The target was a helix-turn-helix domain protein from Haliscomenobacter.

Target sequence: MNTVITPKIVASNVRIWRGHLGIKQHVVAAELGVCRKWYGDLENGRVRFKVDQLLVIAQLFNISPGEFFKEKIDFEKQKIAPPRI

Starting nanobody, numbered sequentially along the chain: EVQLLESGGGLVQPGGSLRLSCAASGRTFSDAAVGWFRQAPGKGREFVATIRPSGIVAYYGDSVKGRFTISRDNSKNTAYLQMNSLRAEDTAVYYCAAARRGAIRADYPSEYDYWGQGTQVTVSS

Backbone model:
Amino acid sequence: MNTVITPKIVASNVRIWRGHLGIKQHVVAAELGVCRKWYGDLENGRVRFKVDQLLVIAQLFNISPGEFFKEKIDFEKQKIAPPRI
Amino acid sequence: EVQLLESGGGLVQPGGSLRLSCAASGRTFSDAAVGWFRQAPGKGREFVATIRPSGIVAYYGDSVKGRFTISRDNSKNTAYLQMNSLRAEDTAVYYCAAARRGAIRADYPSEYDYWGQGTQVTVSS
Repeated sequence: MNTVITPKIVASNVRIWRGHLGIKQHVVAAELGVCRKWYGDLENGRVRFKVDQLLVIAQLFNISPGEFFKEKIDFEKQKIAPPRI
Repeated sequence: EVQLLESGGGLVQPGGSLRLSCAASGRTFSDAAVGWFRQAPGKGREFVATIRPSGIVAYYGDSVKGRFTISRDNSKNTAYLQMNSLRAEDTAVYYCAAARRGAIRADYPSEYDYWGQGTQVTVSS
């Protein structure tokens, strides 16, 4: 039985990856062109990410955008370069 | 509030290279995406490339992918377009533009509020 991936799960995965990489919310907010408060709402699932936003964030994190759609995140299987900010 | 000035255009032979610059003045350049568009005579404005505020994330039009590279130096309030392997069909006026706040769609002119005056690039034998 497959788990349905919801927008709330996607937002949680973005938050988890950002925290793992040590990237502050204001950095991602600036990259998306939104204020920090609005980005907090995106990351907490109060508003939904647009697809284009997820693609930008994935490139900023240097990971596949598919990582945001996984039920279970496995940091040890990914090669991650630190973002240049 | 943002003024953009393109430079680096000119005449070049096919296969040659040019580097365009887009110098900005104003307080918002480092938090805005920068795009390059071009317009050949009698044609509409074509998306060339865009770069996000960090300088890490960039997107390209299909006709220039692999030949052109966009970059930015936020400490100099300047964006660049390196154009390699130029072809006659690259002949156009090239415009730089800065995106409105919150814009994420990179390939539509309507997402860009500030535009330069343009610089001519001519690729001819």

Every structure and binding outcome here was computed, and none came from a measurement.

## Mutant 1: V57→Y/I104→M

Per the model, V57→Y/I104→M probably lowered affinity sharply relative to the starting nanobody, the first baseline. In the binder's CDR2, V57 had rested against target Q59 and L60, while I104 in CDR3 had nestled among target L32, D52, Q53 and V56. The mutant could not be placed reliably on the target. These helical surfaces may suit compact, branched side chains better than a large ring or a long, flexible chain, but the replacements came together, so their effects could not be separated.

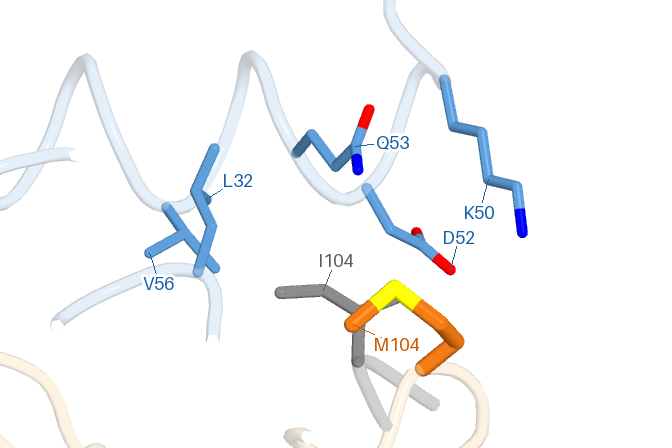
I104→M with the mutant laid onto the baseline pose, showing the old side chain in gray, the new one in orange and target L32, K50, D52, Q53 and V56 in blue. The close-ups each come from a single predicted structure, whose polar contacts are dashed; the discussion ignores those that don't recur across predictions.

## Mutant 2: V57→M

Under V57→M, the predicted affinity of the nanobody moved steeply downward, and the baseline stayed. Valine had lain against target Q59 and L60, whereas methionine yielded no dependable bound arrangement. Both are hydrophobic, so this position seemed to need more than nonpolar character, perhaps valine's short, branched shape.

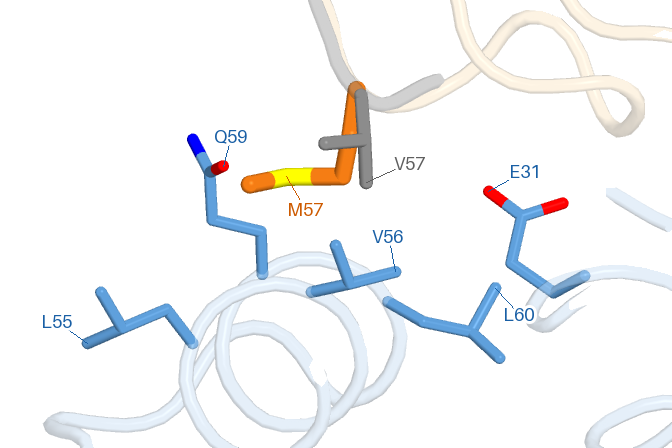
V57→M laid onto the baseline pose, with target E31, L55, V56, Q59 and L60.

## Mutant 3: P53→L

What was modeled here was P53→L, and it appeared to impair binding. Binder P53, in CDR2, had leaned on target E31; with leucine, the nanobody's placement became uncertain. Proline restricts the backbone as well as supplying a small nonpolar surface, so it may have held the loop in a useful shape. It was retained.

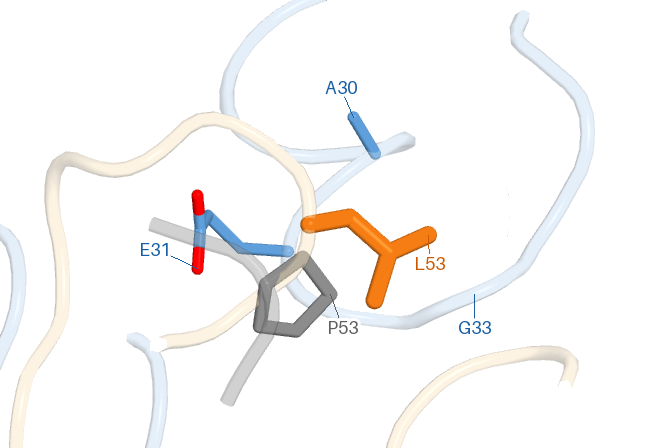
P53→L with target A30, E31 and G33.

## Mutant 4: A103→L/Y108→N

It seemed from the prediction that the A103→L/Y108→N mutant bound more strongly than the baseline, and both CDR3 replacements were carried forward. Binder A103 had only grazed target L32, and L103 made no consistent contact. Neither tyrosine nor asparagine at position 108 engaged the target steadily. Binder I104 even lost its packing against target L32, D52 and Q53. The contacts therefore did not explain the gain, and neither replacement could be credited alone.

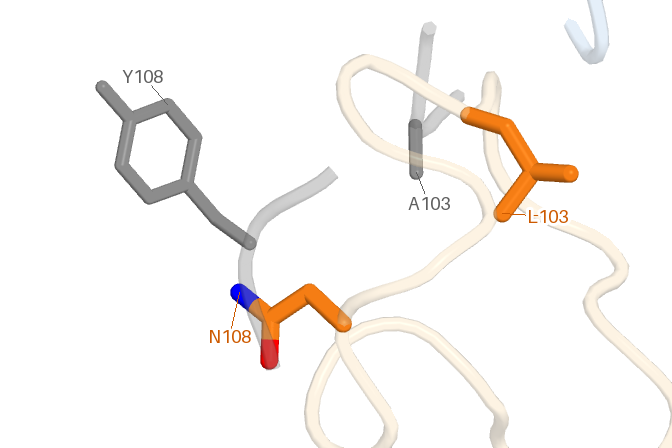
A103→L/Y108→N, with no target residue close enough to be drawn.

## Mutant 5: V57→P/G102→D

The computed effect of V57→P/G102→D on binding was strongly negative. In the new baseline, binder V57 touched target Q59, and G102 in CDR3 formed a backbone-to-backbone hydrogen bond with target G33. No credible complex emerged for the mutant, which was dropped. Glycine lets backbones approach closely, and aspartate might have hindered that approach, but proline could equally have distorted CDR2.

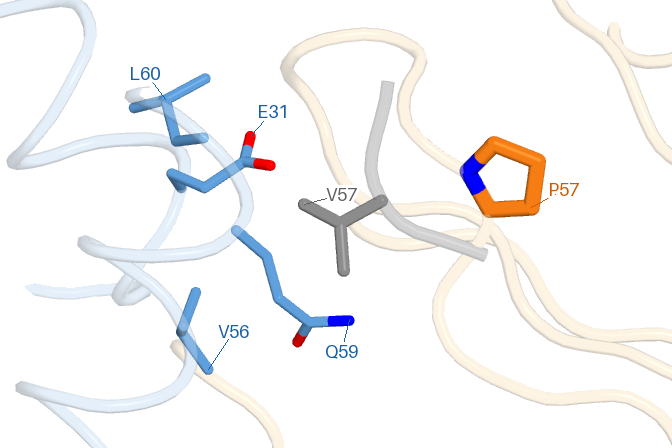
V57→P laid onto the baseline pose, with target E31, V56, Q59 and L60.

## Mutant 6: S54→H/I56→T

Per the model, S54→H/I56→T probably cost a great deal of affinity, so the baseline held. In CDR2, binder S54 had hydrogen-bonded to target E31 through both its backbone and its side chain, while binder I56 had only brushed target Q59 and L60. The mutant's binding mode was unresolved. A small hydroxyl is a good partner for glutamate at close range, making the loss of serine a plausible cause, though threonine may have contributed.

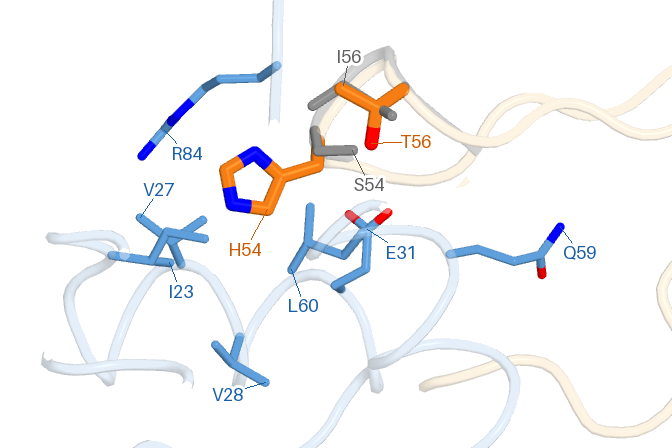
S54→H/I56→T laid onto the baseline pose, with target I23, V27, V28, E31, Q59, L60 and R84.

## Mutant 7: R52→L

Under R52→L, the nanobody's modeled affinity fell a long way. Binder R52, in CDR2, had donated a hydrogen bond to the backbone of target E31 and lain against target E31 and V56. With leucine, the model found no convincing fit. Leucine offers nonpolar surface but lacks arginine's reach, hydrogen-bond donors and positive charge, any of which could matter beside a glutamate. Arginine stayed.

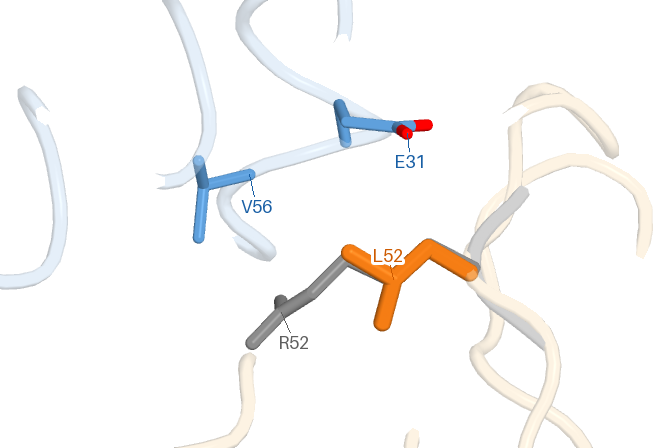
R52→L laid onto the baseline pose, with target E31 and V56.

## Mutant 8: S54→P/I56→V

The mutant modeled next was S54→P/I56→V, and it appeared to impair binding severely. Binder S54 had been hydrogen-bonded to target E31, with binder I56 skimming target Q59 and L60, but the new contacts could not be assigned with confidence. Proline has neither a hydroxyl nor a backbone NH, so it cannot donate hydrogen bonds as serine does. That was a likely explanation, although valine was not tested separately. Neither replacement was kept.

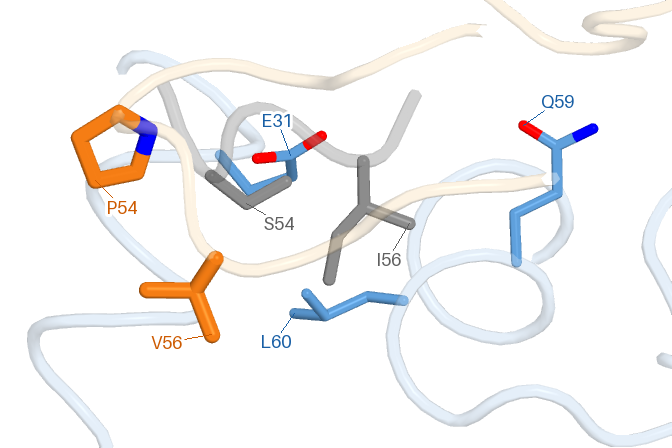
S54→P/I56→V with target E31, Q59 and L60.

## Mutant 9: R52→T

It seemed that the R52→T mutant, as modeled, bound far less strongly than the baseline. Arginine's hydrogen bond to the target E31 backbone and its packing against target E31 and V56 gave way to a poorly defined complex. Threonine can donate a hydrogen bond, but it is short and uncharged. Polarity alone apparently did not substitute for arginine, which remained in place.

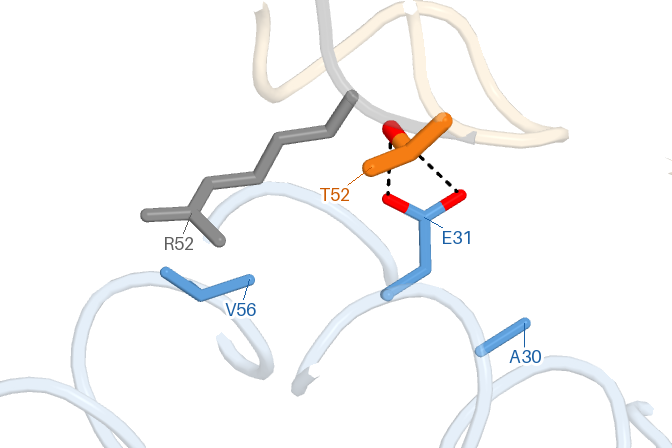
R52→T with target A30, E31 and V56.

## Mutant 10: A58→T

The predicted effect of A58→T on binding was positive, and this mutant became the baseline. Neither alanine nor threonine at this CDR2 position made lasting contact with the target, so the contacts offered no explanation. Threonine's branched side chain favors an extended backbone and might have steadied the neighboring binder residue V57, but that was conjecture.

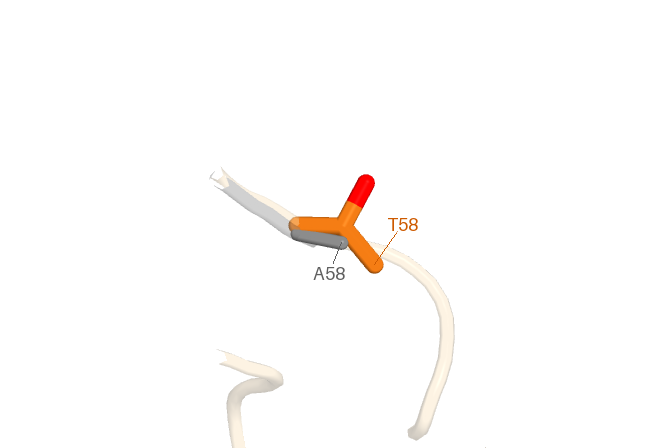
A58→T, with no target residue near enough to appear.

## Mutant 11: L103→R

Per the model, L103→R probably boosted affinity, and it joined the baseline. Like the leucine before it, binder R103 had no stable contact with the target. The differences lay elsewhere: binder I56 gained packing against target Q59, binder V57 against target V56, and binder R101 against target C35, while binder R52 lost its contact with target V56. The replacement may thus have acted indirectly, adjusting how CDR2 and CDR3 settled on the surface.

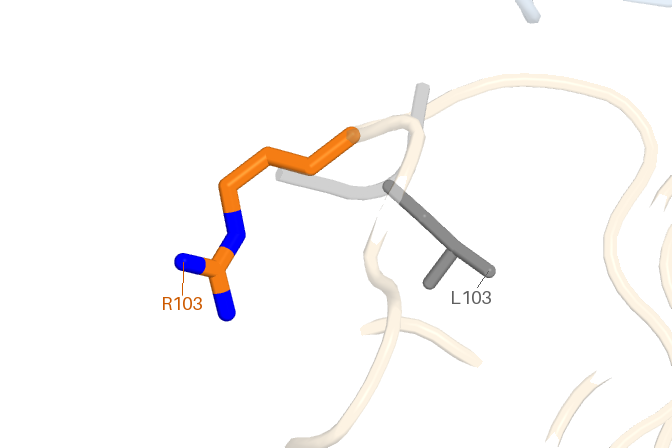
L103→R, with no target residue within drawing distance.

## Mutant 12: A32→S

Under A32→S, the nanobody's predicted affinity did not move appreciably. Binder position 32, in CDR1, made no persistent target contact as either alanine or serine. The added hydroxyl apparently had no partner on the target, which fitted the neutral result. The baseline kept its alanine.

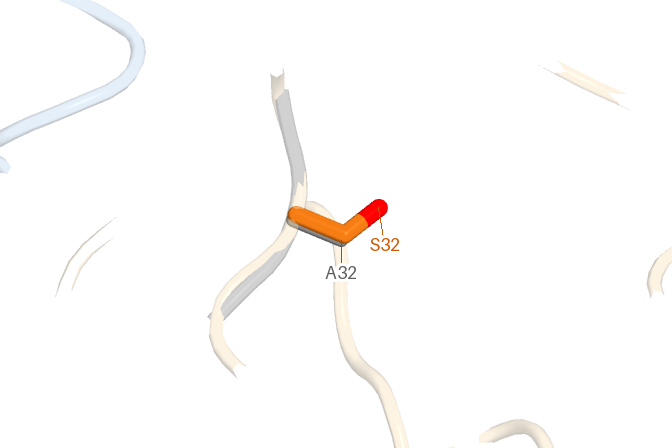
A32→S, with no target residue close enough to be shown.

## Mutant 13: R105→G

What was modeled in this case was R105→G, and it appeared to weaken binding greatly. Binder R105, in CDR3, had no regular contact with the target, yet the mutant lacked a well-defined docking position. Direct contacts did not account for this. Glycine removes the side chain and frees the backbone, so it may have loosened the loop that presented binder G102 and I104. The replacement was discarded.

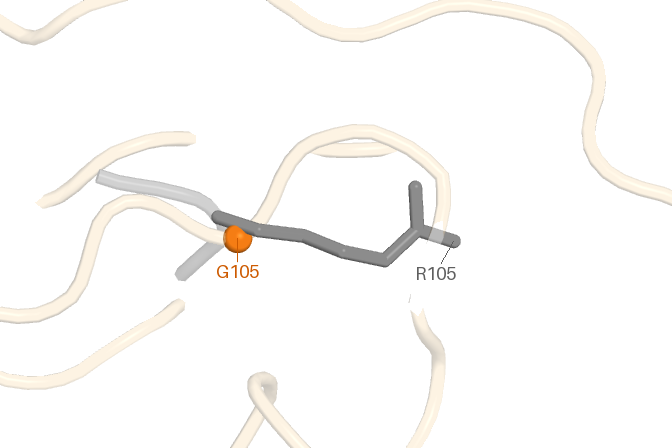
R105→G, with no target residue near enough to be drawn.

## Mutant 14: R52→T on the updated baseline

It seemed from the model that R52→T, now alongside binder T58 and R103, again bound far less strongly than the baseline. Binder R52 had still pressed against target E31 and hydrogen-bonded to its backbone, and threonine again left the placement in doubt. Since this baseline lacked arginine's contact with target V56, the repeat pointed to target E31 as its more important partner. Arginine was kept.

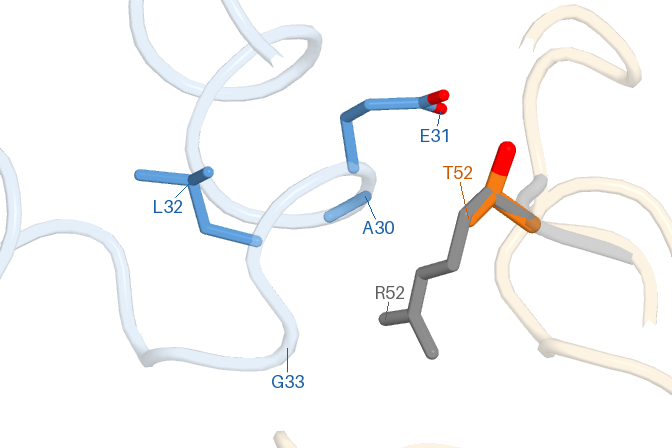
R52→T laid onto the baseline pose, with target A30, E31, L32 and G33.

## Mutant 15: S54→Y

The computed effect of S54→Y on binding was heavily negative, leaving the baseline unchanged. Tyrosine kept the backbone hydrogen bond to target E31 and packed against target V27, A30, E31 and I85, but serine's side-chain hydrogen bond to E31 disappeared. Binder G55 gained a backbone hydrogen bond to target E31, and binder V57 met target L60. Meanwhile, binder I56 lost its packing with target Q59, as did binder R101 with target C35. The added contacts apparently could not make up for the small, well-placed hydroxyl and the packing surrendered elsewhere.

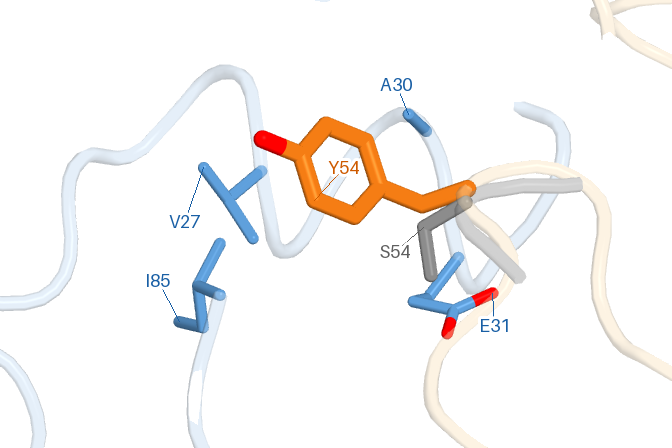
S54→Y with the old binder laid onto the new pose, showing target V27, A30, E31 and I85.

## Mutant 16: S54→E

Per the model, S54→E probably reduced affinity drastically, and it was not adopted. Where serine had hydrogen-bonded to target E31, glutamate gave no trustworthy bound structure. Repulsion between the carboxylates may have contributed. However, mutants carrying histidine, proline or tyrosine here had also fared badly, suggesting that the shared problem was the loss of serine's compact hydrogen-bond donor.

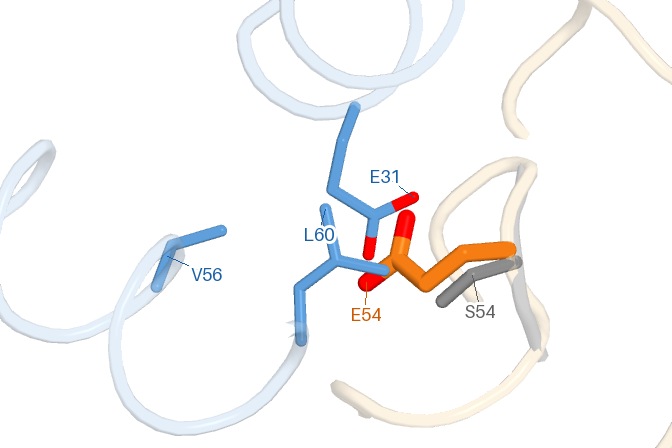
S54→E laid onto the baseline pose, with target E31, V56 and L60.

## The final design

The best design was mutant 11, which carried A58→T/A103→R/Y108→N relative to the start. It was predicted to bind far better than the starting nanobody, with moderate confidence in the modeled interface.

Final sequence: EVQLLESGGGLVQPGGSLRLSCAASGRTFSDAAVGWFRQAPGKGREFVATIRPSGIVTYYGDSVKGRFTISRDNSKNTAYLQMNSLRAEDTAVYYCAAARRGRIRADNPSEYDYWGQGTQVTVSS

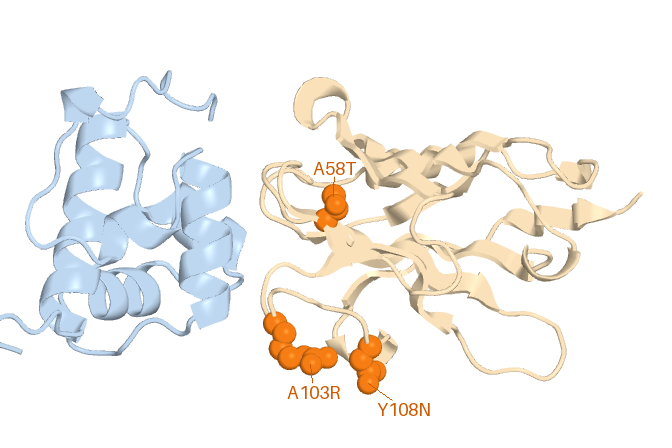
The whole final complex, with the target in pale blue, the binder in pale orange and the side chains that differ from the start as orange spheres.

## What the target wanted from a binder

The predictions favored a CDR2 built around target E31: a long, positively charged donor at binder R52, a rigid P53 against target A30 and E31, and a small hydroxyl at binder S54. Beside these, they favored branched hydrophobic side chains on the target's helical surface, with binder I56 against target Q59 and L60, and binder V57 against target V56 and Q59.

In CDR3, the favored design laid binder R101 against target V34 and C35, paired the backbone of binder G102 with target G33, and seated the hydrophobic binder I104 among target L32, D52, Q53 and V56. The side-chain requirements were less certain for binder I56, G102 and I104, which were replaced only in combinations, and for R101, which was never varied.

The predictions argued against shortening binder R52, putting leucine at position 53, placing bulk, proline or negative charge at 54, enlarging V57, or introducing glycine at 105. Every predicted gain came from replacements whose new side chains made no steady contact with the target, so the models favored preserving the contact residues and varying the positions around them.